# A Helical Minibinder Against a Clostridium CoA-Binding Domain

The target, from a CoA-binding domain-containing protein of Clostridium: MNEMLKFKTWALLGATPDESRFGYKILRRLDEKGYTVYGINPKYEEIAGMRIYHSVEELPQGVEAINIIVNPKVALNSLEAIRAAGIENLWFQPGSYDEEVIRKAKEMGFRVEHDQCLFVELGRL

The starting binder, 67 residues long: MTEKEKKKIEWEKEFPIVMKEFRQMRRDLIEKLKNGSISKEDFDFEISMLPKQIEVYINEFERVMKQ

In silico complex, binder last:
Amino acid sequence: MNEMLKFKTWALLGATPDESRFGYKILRRLDEKGYTVYGINPKYEEIAGMRIYHSVEELPQGVEAINIIVNPKVALNSLEAIRAAGIENLWFQPGSYDEEVIRKAKEMGFRVEHDQCLFVELGRL
Amino acid sequence: MTEKEKKKIEWEKEFPIVMKEFRQMRRDLIEKLKNGSISKEDFDFEISMLPKQIEVYINEFERVMKQ
């Protein structure tokens, strides 16, 4: 089991109401597996009965890990806000990063996972 | 049975299930593009992501099988 799965309170950057997309599937699976999850998307107020936050800056306190499923440019531009929110653990979905994003995240002191799909890992629980 | 052997058995049972799930996701995305339920931009992002999820999963499976 990936050590990040021991954290109980997650954010999800890239939540979406579209059931065919990973941002929906991961949001629902985190909730279904008993995690506290705060989805983030500036376009939505609610997905599947769950409140959605418009930005990382709006998150409740105590978020331990964040799953990132947005394009690499958005991921890169989000790192400072994620650090300012006190979140130390980043799980990048494959395709949400490039070499620059990973290098920057590590330089900023984040613990980084980028070689696993959170959706699949949650399915083992 | 060792923990490594137990893990291999679990992954062998899991693998076809997960791969079937990935194939269904691809079919669902294609159907939504055809019927206009997903924008081209969003479709392109998701369809670019899906093979990368599959690749990391297959690599992990292969590592487990080599233990």

The site combined a hydrophobic patch (target Phe22, Ile69, Pro94, Phe119 and Val120) with charged residues such as target Asp18, Arg21 and Arg124. The binder met it with two helices joined by a loop. Each mutant made one swap in the incumbent, the best design up to that point, and was compared with it. All structures and effects on binding were computed, and none has been checked by experiment.

## The contacts around target Val120 and Arg124

Changing binder tryptophan 11 to arginine gave a predicted gain, and the mutant became the incumbent. Both side chains lay against target Arg124 from helix 1, but arginine brought like charges together, and binder Glu60 lost a hydrogen bond to target Gln116. These contacts did not explain the gain.

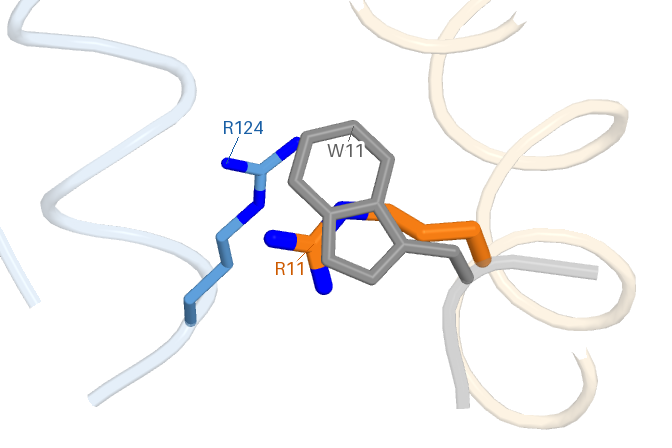
Tryptophan 11 (gray) to arginine (orange), with target Arg124 in blue. In every panel, a dashed line is a polar contact in that particular model; a bond that most other predictions lack is treated as absent in the text.

On helix 2, tyrosine 57 to glutamine left predicted binding about the same and was not kept. Glutamine still touched target Val120, suggesting that this contact did not require an aromatic ring.

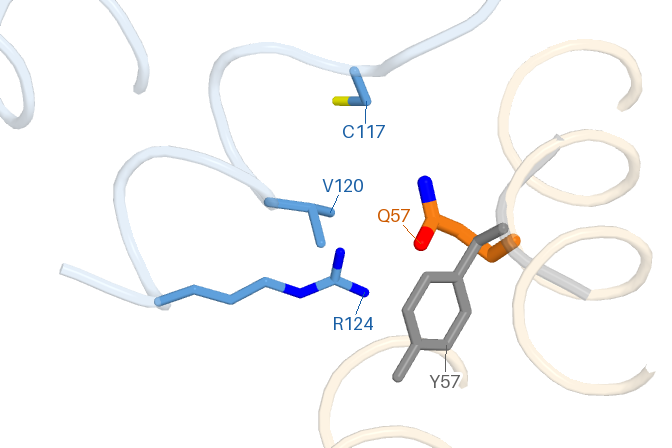
Tyrosine 57 to glutamine, with target Cys117, Val120 and Arg124.

## The face opposite target Asp18 to Lys25

A large predicted loss followed the swap of glutamate 46 to tryptophan on helix 2. Glutamate had formed a salt bridge with target Arg21. Tryptophan rested against that arginine and target Ile69 with no charge to offer, and binder Asp42 also lost its bridge to the arginine. The bulky ring may have disrupted this charged cluster.

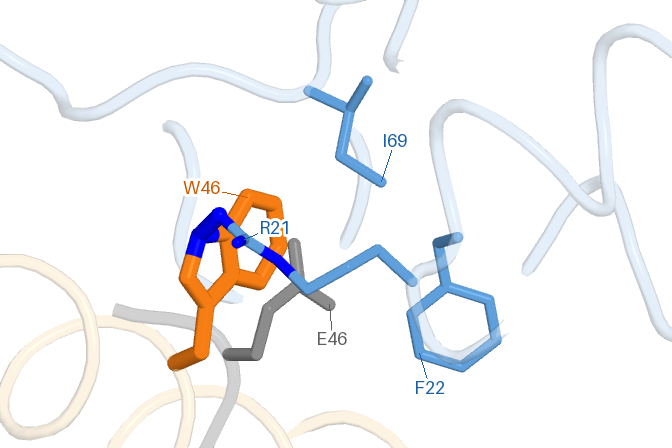
Glutamate 46 to tryptophan, with target Arg21, Phe22 and Ile69.

Lysine 32 to glutamate, on helix 1, made little predicted difference, so the incumbent stayed. A salt bridge with target Asp18 gave way to neighboring negative charges, while the glutamate hydrogen-bonded to target Ser20. The old bridge may have contributed little, or the new bond may have compensated.

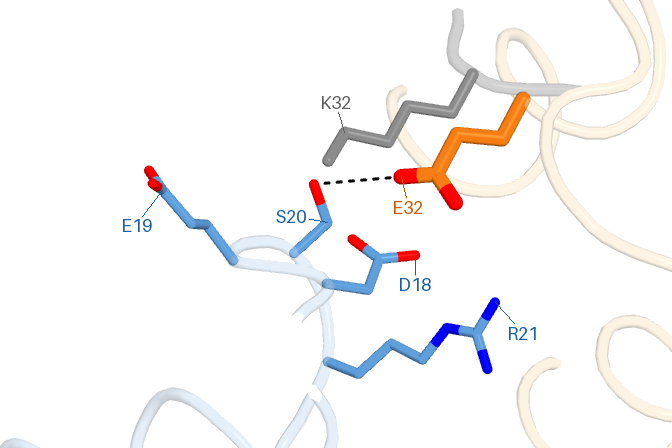
Lysine 32 to glutamate, with target Asp18, Ser20 and Arg21.

With glutamate 46 changed to glutamine, predicted binding was much weaker. Glutamine, similar in size but neutral, stayed against target Arg21 without the salt bridge. This suggested that charge was important for a side chain of this shape.

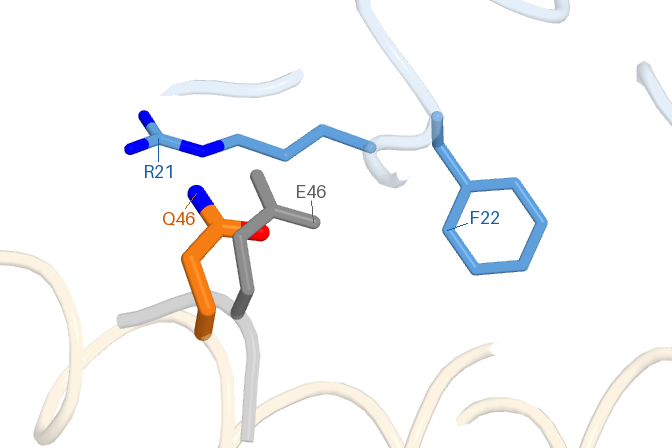
Glutamate 46 to glutamine, with target Arg21 and Phe22.

Swapping methionine 25 to arginine on helix 1 made the modelled interface deteriorate sharply. Both residues touched target Phe22 and Lys25. The likely cost was in placing a positive charge beside a lysine, where a nonpolar chain had covered the aromatic ring.

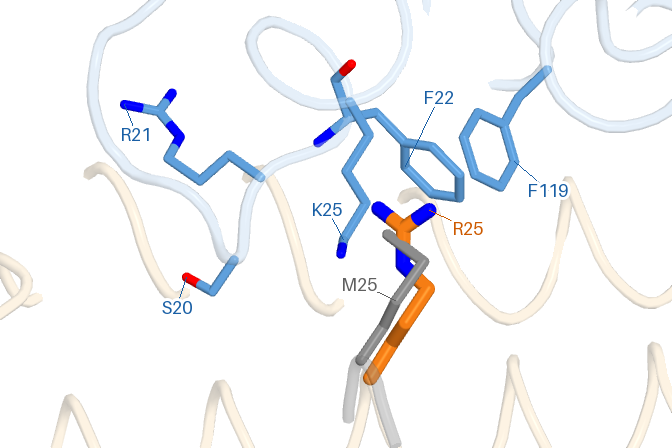
Methionine 25 to arginine, with target Arg21, Phe22 and Lys25.

The glutamate 46 to tyrosine mutant was predicted to bind about as well as the incumbent and did not replace it. The salt bridge disappeared, but tyrosine lay against target Arg21 and Phe22 and hydrogen-bonded to the backbone of target Gly23. That bond, which neither tryptophan nor glutamine made, may have offset the missing charge.

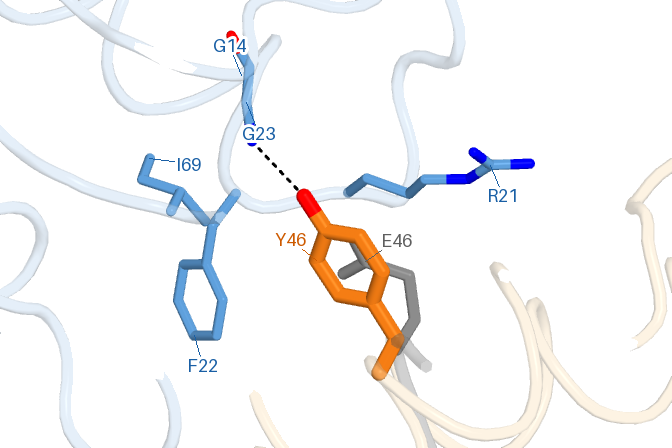
Glutamate 46 to tyrosine, with target Arg21, Phe22 and Gly23.

In the binder's loop, isoleucine 38 to leucine strengthened predicted binding and was carried forward with Arg11. Either isomer only grazed target Asp18 and Arg21, so the contacts offered no explanation. Leucine, which branches farther from the backbone, may have suited the loop better.

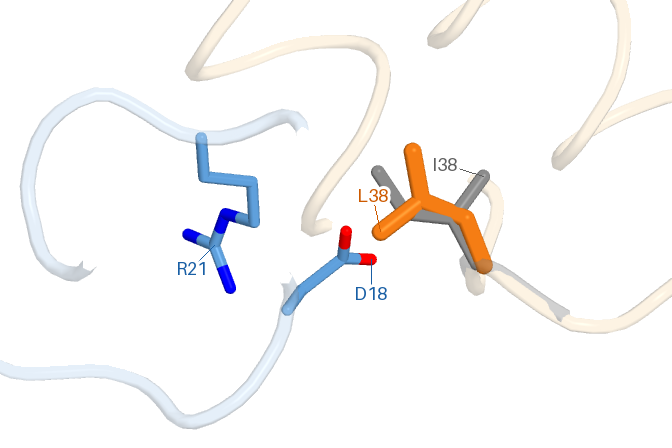
Isoleucine 38 to leucine, with target Asp18 and Arg21.

## Helix 2 and the target loops at Ile69 and Pro94

Phenylalanine 45 to tyrosine produced a predicted loss. Phenylalanine had nestled against target Ile69, Val70 and Asn71. Tyrosine hydrogen-bonded to the backbone of the first two but gave up the packing against the isoleucine. The new bonds perhaps failed to repay that loss and the cost of removing water from a hydroxyl.

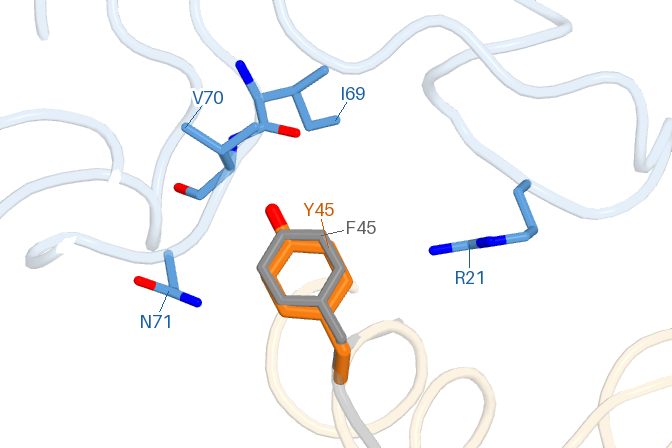
Phenylalanine 45 to tyrosine, with target Ile69, Val70 and Asn71.

When glutamine 53 was shortened to asparagine, the modelled interface improved, and this mutant became the incumbent. Asparagine preserved the hydrogen bonds to target Gln93 and the backbone of target Pro94, stayed against target Phe22, and added contact with target Cys117. Binder Met49 now reached target Phe22 as well. The shorter amide probably allowed a snugger fit with the same polar partners.

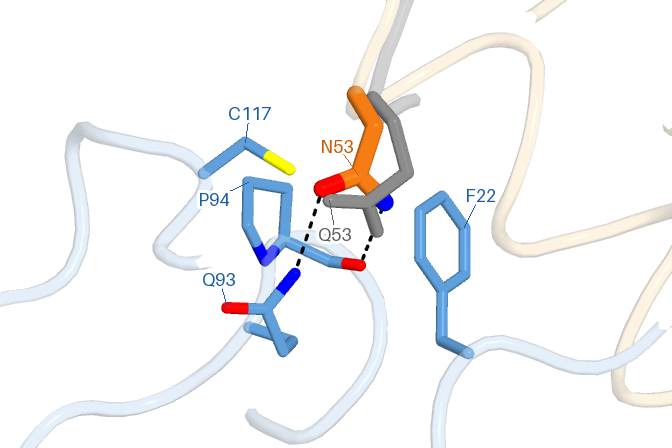
Glutamine 53 to asparagine, with target Phe22, Gln93, Pro94 and Cys117.

Methionine 49 to leucine brought no clear predicted change and was set aside. Leucine touched target Gly95 in place of target Phe22 and Ile69, suggesting some freedom in how a nonpolar residue filled this position.

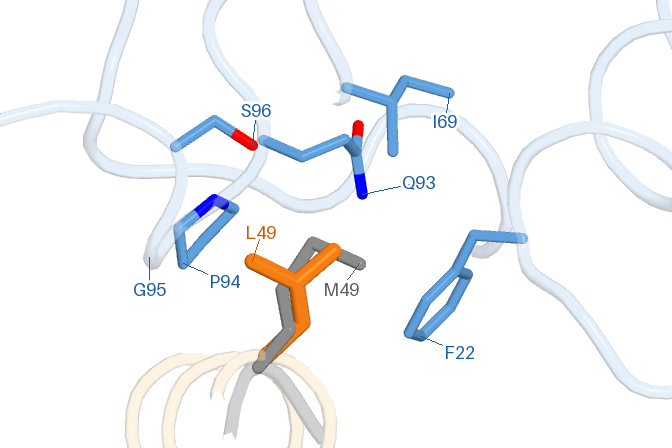
Methionine 49 to leucine, with target Phe22, Ile69 and Gly95.

## The edges and center of the two-helix face

Predicted binding held steady when glutamate 21, on helix 1, was changed to isoleucine, and the incumbent remained. Both side chains leaned on target Phe119, a contact that apparently gained little from added hydrophobicity.

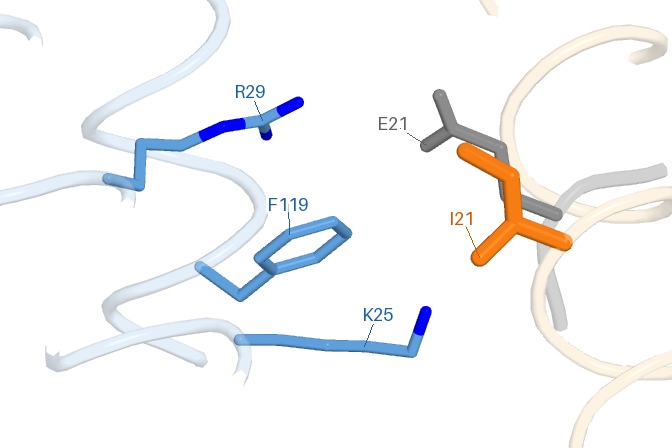
Glutamate 21 to isoleucine, with target Lys25, Arg29 and Phe119.

Glutamate 31 to arginine was about neutral in the prediction and was not adopted. Neither residue made lasting contact with the target from this helix 1 position, which probably explained the tolerance of a reversed charge.

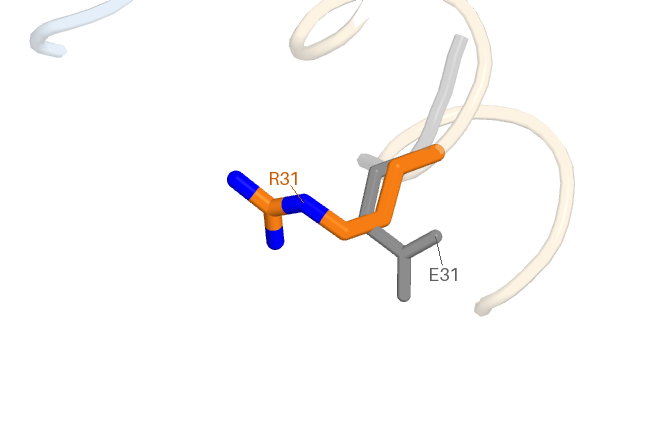
Glutamate 31 to arginine, with no target residue near enough to draw.

Changing glutamate 60 to isoleucine on helix 2 caused a large predicted loss. Glutamate had formed a salt bridge with target Arg124 despite lying near target Glu121, whereas isoleucine found no consistent partner. Binder Lys52 also parted from target Pro94, and binder Asn53 from target Phe22, so the bridge may have helped seat the helix.

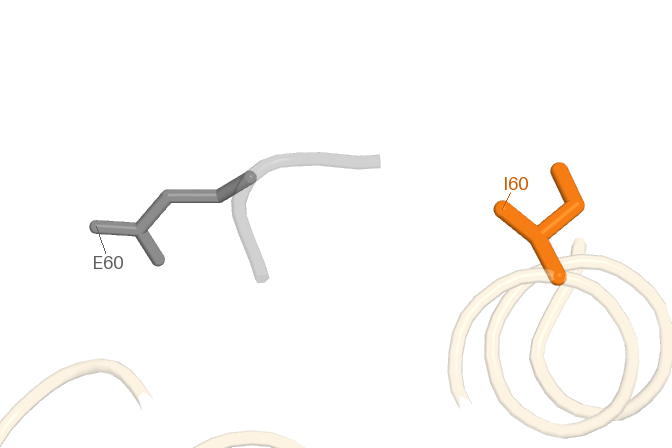
Glutamate 60 to isoleucine, with the old binder laid onto the new pose and no target residue near enough to draw.

Leucine 33 to arginine, on helix 1, left the modelled interface about as favorable as before and was not retained. As at position 31, neither side chain steadily engaged the target.

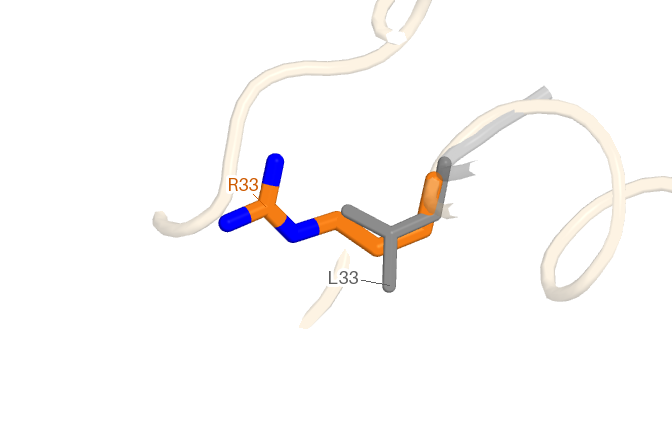
Leucine 33 to arginine, with no target residue near enough to draw.

Methionine 25 to asparagine weakened predicted binding greatly. Methionine had spanned target Arg21, Phe22 and Lys25, but asparagine reached only the arginine, and the binder's own Phe22 lost contact with target Phe22. Together with the earlier arginine mutant, this implied that the position needed both reach and nonpolar character.

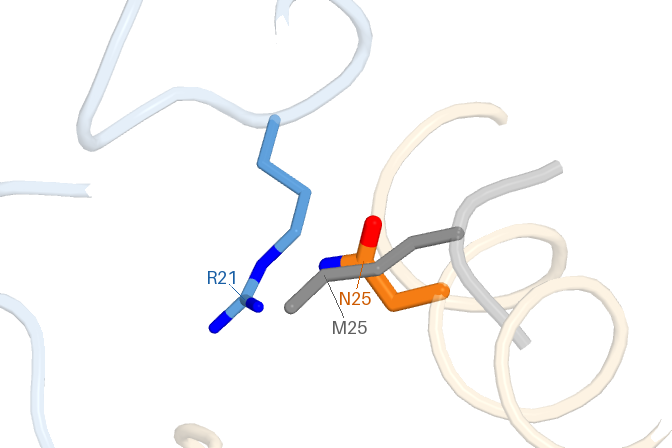
Methionine 25 to asparagine beside target Arg21, with the old binder laid onto the new pose.

Swapping arginine 11 to tyrosine hardly altered predicted binding, so binder Arg11 stayed. Tyrosine remained against target Arg124 and replaced the pairing of like charges with a hydrogen bond. The contacts did not reveal why this brought no benefit.

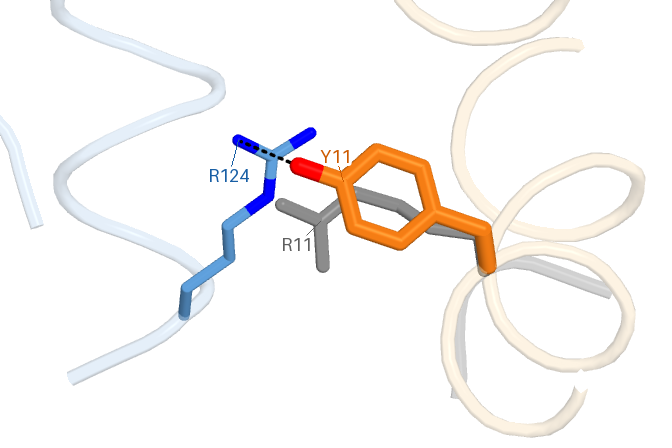
Arginine 11 to tyrosine, with target Arg124.

With lysine 52 changed to aspartate on helix 2, the modelled interface deteriorated severely. Lysine had lain against target Pro94, while the mutant instead made a backbone-to-backbone hydrogen bond with target Gly95. Lysine's long hydrocarbon stem probably suited the proline ring better than a short acid, although the charge reversal may also have mattered.

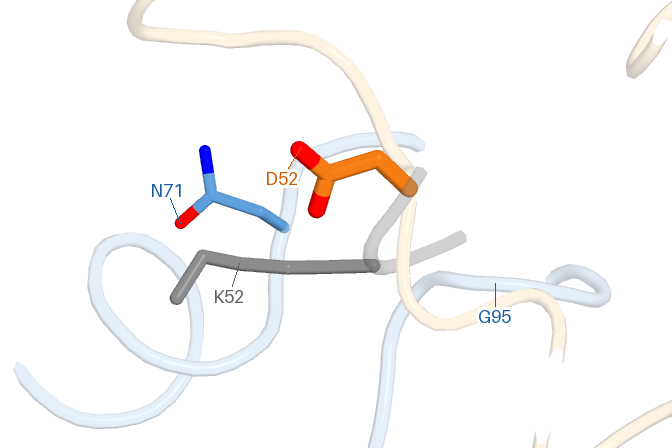
Lysine 52 to aspartate beside target Asn71 and Gly95, with the old binder laid onto the new pose.

## The interface as a whole

The best design overall: MTEKEKKKIEREKEFPIVMKEFRQMRRDLIEKLKNGSLSKEDFDFEISMLPKNIEVYINEFERVMKQ

It combined tryptophan 11 to arginine, isoleucine 38 to leucine and glutamine 53 to asparagine, and its predicted binding was much stronger than that of the starting design.

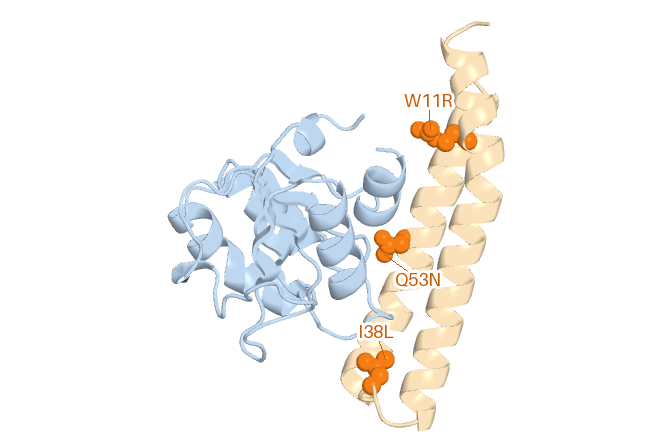
The final complex, with the target pale blue, the binder pale orange and the changed side chains as orange spheres.

The predictions favored a binder that surrounded target Phe22 with nonpolar side chains, here binder Phe22, Met25, Met49 and Leu50. Along helix 2, they preferred phenylalanine at 45 against target Ile69, a long lysine at 52 against target Pro94, and a short amide at 53 bonding to target Gln93 and the adjacent backbone. Acids at binder positions 46 and 60 paired with target Arg21 and Arg124, respectively, although tyrosine served comparably at 46. Leucine at 38 and arginine or tyrosine at 11 were favored for less evident reasons.

By the same predictions, the binder residues to avoid were arginine or asparagine at 25, tyrosine at 45, tryptophan or glutamine at 46, aspartate at 52 and isoleucine at 60. Positions 21, 31, 32, 33, 49 and 57 each tolerated the one alternative tried. Overall, the models favored preserving close packing and the salt bridges to the target's arginines over trading them for new hydrogen bonds.